# A helical minibinder against an IraD/Gp25-like domain

A histidine, whose ring can both pack and form hydrogen bonds, projects from a helix of the target, an IraD/Gp25-like domain-containing protein from the TACK group. The surrounding site mixes nonpolar side chains with acidic ones and extends onto neighbouring strands and loops.

Target sequence: MSLKSDLKLKFDEAGADLQVKDGDLQLAHEEENLAQAIVHRLMTDIGELEELGHPDYGSRLYDLLGQPNTEETRGLARTYVLEALSREPRIKEIVSVTVTPNSLDMNRIDIEIIVVPVGKRRPLTVFYSMLLEVV

Starting binder, 87 residues: MKEVRKRLKKMIEEFNKEVDKIAEDYRNGKITLDQAQVQLYGALLATMNEKLDYIVANVPPKKVKRELMKTNRILLKRFYDTLEEIS

The binder met this site with its second and third helices. Each mutant carried one binder mutation and was compared with the running best, initially the starting design. All structures and changes in binding described here were predicted by computation, and none was measured.

## 1. L68F

L68, in binder helix 3, rested against target Y62. Phenylalanine was predicted to be harmful. The mutant could not be placed reliably on the target, perhaps because a rigid ring needed more room than the leucine had occupied.

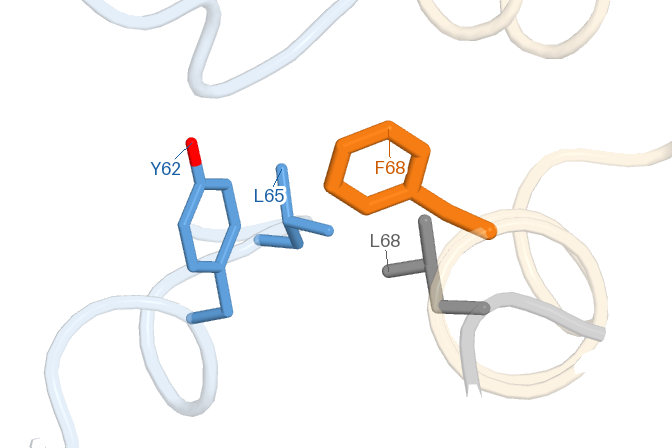
L68F beside target Y62 and L65, with the old side chain gray, the new one orange and target residues blue. Throughout, dashed lines are the polar contacts of just the one model drawn; some don't hold up in repeat predictions, and the text doesn't count them.

## 2. L45Y

In helix 2, L45 lay against target Q36, V39 and the histidine, H40. Tyrosine brought a predicted loss. The binding mode became uncertain, suggesting that this spot could not easily house a larger ring with a polar tip.

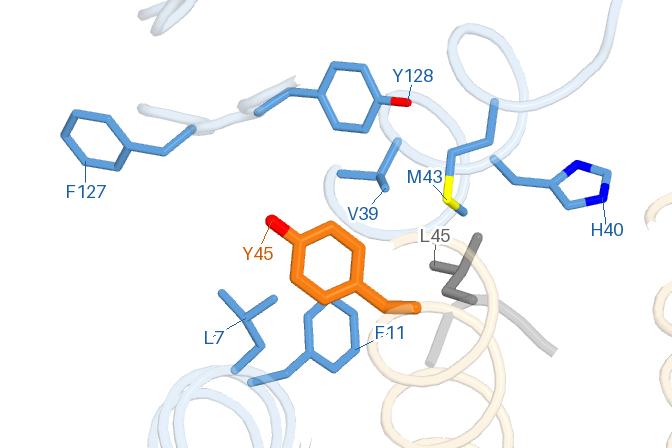
L45Y among target residues including F11, V39, H40 and M43.

## 3. N72V

N72, in helix 3, touched target E48 and formed a hydrogen bond with it. Valine was predicted to be severely damaging. No dependable complex emerged; valine cannot make that bond, and its branched shape may also have suited the helix poorly.

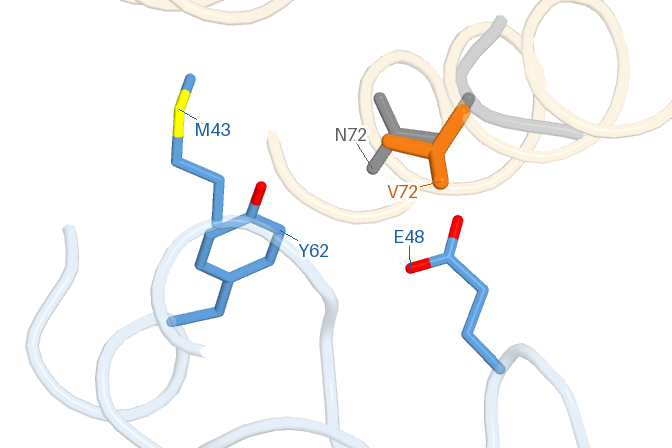
N72V, laid onto the earlier design's pose, near target M43, E48 and Y62.

## 4. N49I

N49, in helix 2, only grazed target L7, M43, Y128 and S129. Isoleucine was expected to reduce affinity. The mutant's placement was doubtful, and the asparagine's faint contacts did not explain why.

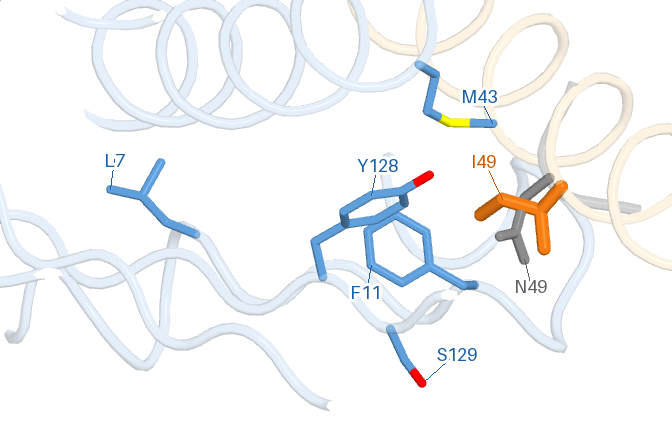
N49I with target L7, F11, M43, Y128 and S129.

## 5. Y41M

The ring of Y41, in helix 2, leaned on target Q36 and H40. Methionine was predicted to be beneficial, and this mutant became the running best. M41 kept both partners, so its flexible, nonpolar chain probably fitted the same surface more comfortably.

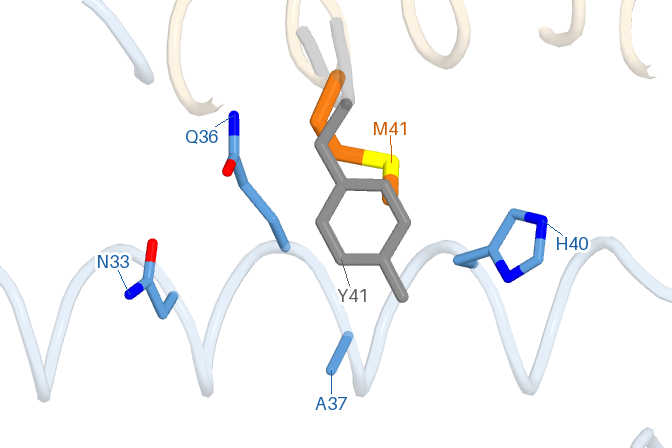
Y41M facing target N33, Q36, A37 and H40.

## 6. L45A

In the new running best, L45 touched target F11 as well as Q36, V39 and H40. Trimming it to alanine gave a large predicted loss. No trustworthy arrangement remained, presumably because a methyl group could not fill the space. Together with L45Y, this suggested a narrow size preference.

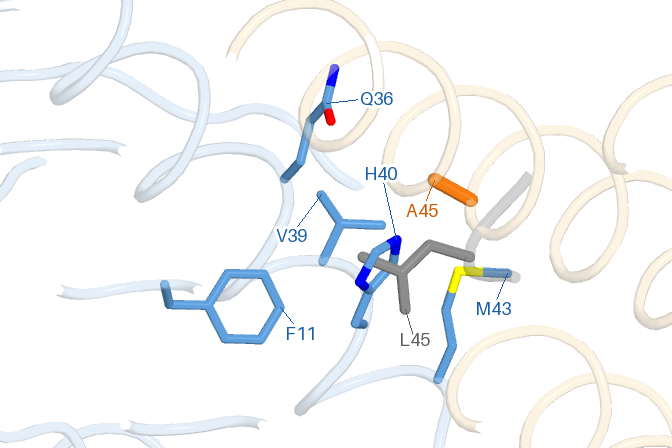
L45A with target F11, Q36, V39, H40 and M43.

## 7. A57R

A57, late in helix 2, made only glancing contact with target L131 and V134. Arginine was expected to enhance affinity and was carried forward with Y41M. R57 packed against both residues and formed a salt bridge with target D105, while binder L52 gained contact with target M130. The added reach and charge pairing apparently outweighed the nearby positive charge of target R108.

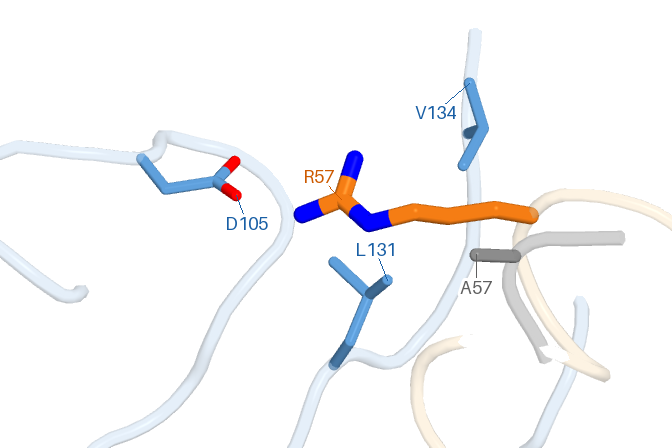
A57R near target D105, L131 and V134.

## 8. V56L

The adjacent binder residue, V56, sat against target L131 and E133. Leucine was predicted to be strongly deleterious. It kept target L131 but exchanged E133 for L65. Elsewhere, binder L45, L52 and R57 lost their respective contacts with target Q36, M130 and D105, suggesting that the longer side chain had shifted the helix.

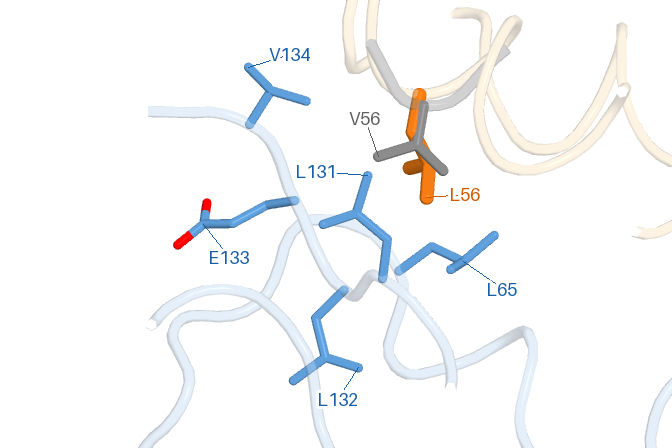
V56L with target L65 and the stretch from L131 to V134.

## 9. L76S

In the running best, L76 of helix 3 merely brushed target H40, E48 and L49. Serine was predicted to be very harmful. The binder no longer had a well-defined position on the target. Such light contacts hardly explained this, although a small polar residue may have weakened the binder's own packing.

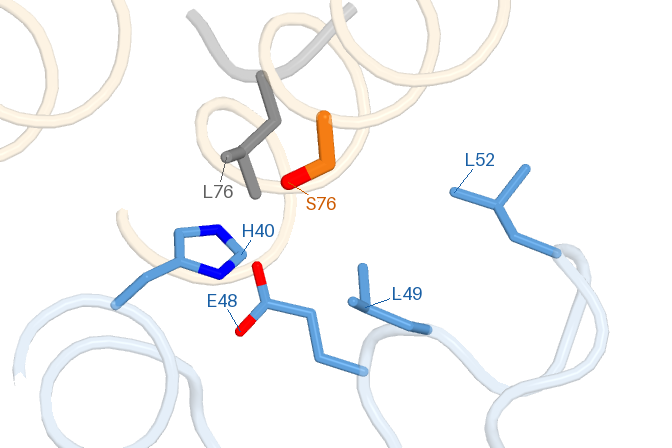
L76S near target H40, E48, L49 and L52.

## 10. M41H

M41 contacted target Q36 and H40 from helix 2. With histidine in its place, the predicted loss was large. H41 retained only target Q36, while binder L44 took up contact with target H40. Since tyrosine also ranked below methionine, the position seemed to prefer a pliable nonpolar chain to a ring bearing polar atoms.

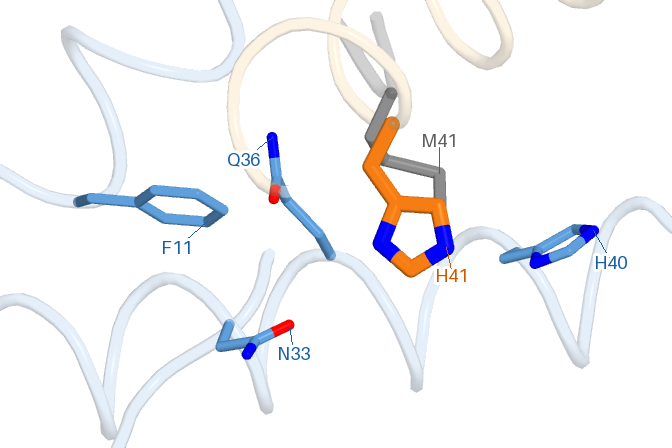
M41H beside target F11, N33, Q36 and H40.

## 11. R57P

R57, in helix 2, paired with target D105 and lay along target L131 and V134. Proline was expected to reduce affinity sharply. Only the V134 contact survived. Besides removing the salt bridge, proline probably disturbed the helix, as it has no backbone amide hydrogen to donate.

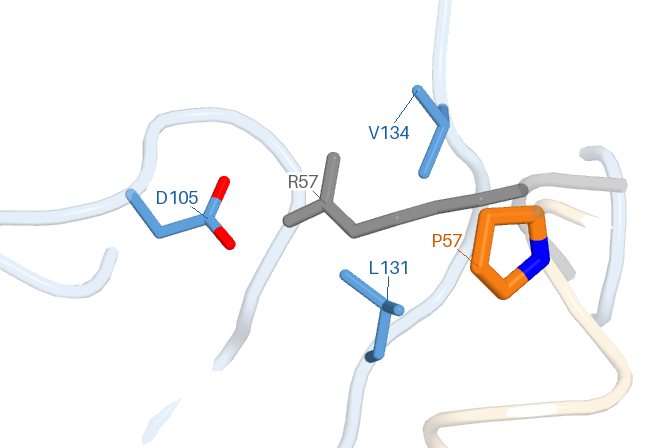
R57P with target D105, L131 and V134.

## 12. L76V

L76, in helix 3 at the fringe of target H40, E48 and L49, was next changed to valine. The mutation was predicted to be neutral and was not retained. V76 just reached target L49; elsewhere, binder Q35 met target Q19, and binder E50 formed a salt bridge with target K4. Set beside serine, valine suggested that nonpolar character mattered more here than exact shape.

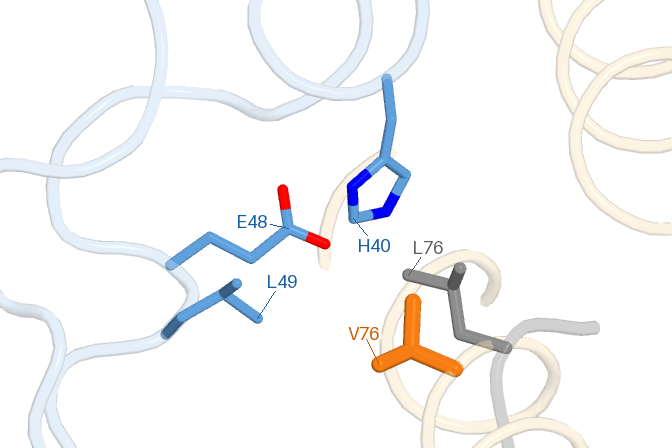
L76V near target H40, E48 and L49.

## 13. S87I

S87, in the loop ending the binder, had no persistent contact with the target. Isoleucine was predicted to be damaging. It found no regular partner either, so the interface offered no explanation.

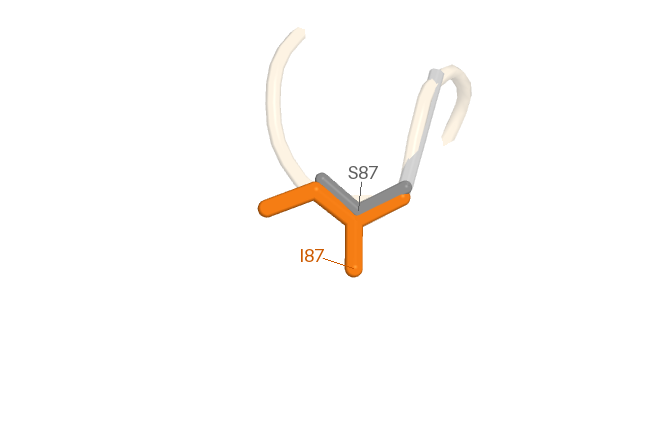
S87I, with the old binder laid onto the new pose and no target residue close enough to draw.

## 14. V64L

V64, in helix 3, touched target L65. Leucine was predicted to be tolerated, without advantage, and valine stayed. The same contact persisted, suggesting that either aliphatic side chain could serve.

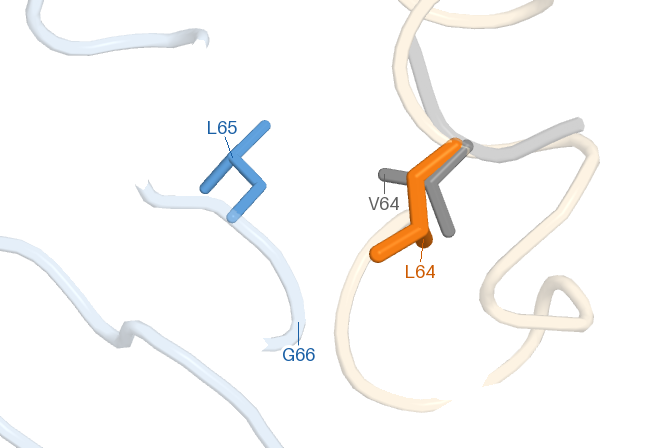
V64L beside target L65 and G66.

## 15. V38F

In the running best, V38 of helix 2 skimmed target H29, E32, N33 and Q36. Phenylalanine produced a predicted gain and joined the retained mutations. F38 packed against target E32, N33 and Q36, and made a backbone hydrogen bond to Q36, as V38 had in the starting design. The broad ring probably spanned a gap that valine left open.

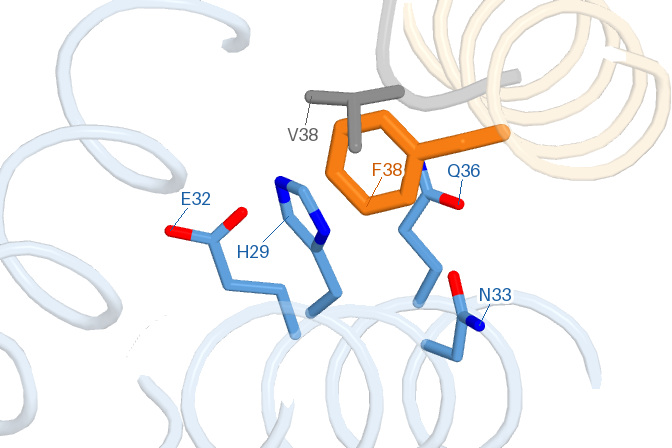
V38F facing target H29, E32, N33 and Q36.

## 16. P61K

P61, early in helix 3, had no lasting partner on the target. Lysine was predicted to be harmless but brought no benefit, leaving the running best unchanged. K61 formed a salt bridge with target E133, and binder V64 regained contact with target L65. An ion pair at the interface's edge may have offered little over leaving both charges in water.

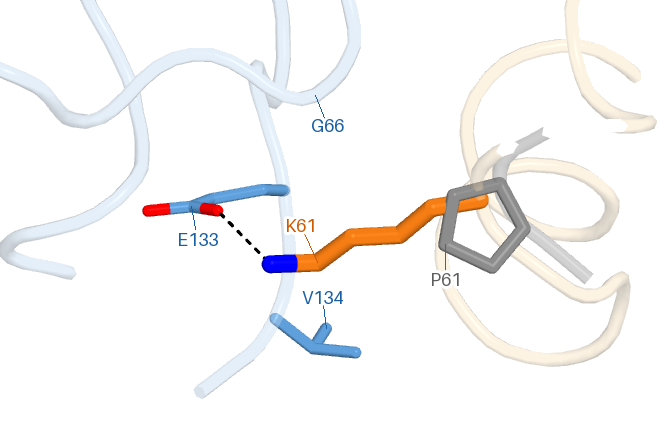
P61K near target G66, E133 and V134.

## What the target wants from a binder

The best design overall was V38F+Y41M+A57R, with a large predicted gain over the start and a confidently modelled interface.

Final sequence: MKEVRKRLKKMIEEFNKEVDKIAEDYRNGKITLDQAQFQLMGALLATMNEKLDYIVRNVPPKKVKRELMKTNRILLKRFYDTLEEIS

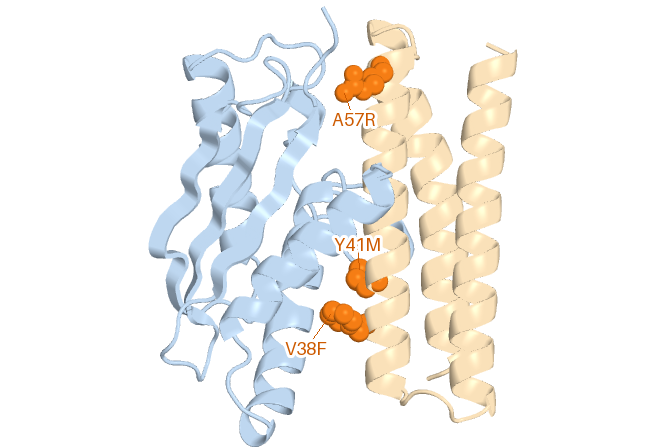
The whole final complex, with the target pale blue, the binder pale orange and the side chains of V38F+Y41M+A57R as orange spheres.

The predictions favored a nonpolar face on binder helix 2 against the target helix bearing Q36 and H40: a broad ring at 38, flexible methionine at 41 and leucine at 45. Farther along, they favored compact valine at 56 and arginine at 57, which reached target D105. On helix 3, they preferred leucine at 68, asparagine at 72 and an aliphatic residue at 76. Binder D53 and K65 also supplied salt bridges, to target R108 and to target D45 and D63 respectively, but neither was varied.

The predictions disfavored added bulk at binder positions 45, 56 and 68, alanine at 45, histidine at 41, proline at 57 and serine at 76. They also argued against branched nonpolar replacements for binder N49, N72 and S87. On the whole, they favored side chains matched to the local space and polarity over ones that were simply larger or more hydrophobic.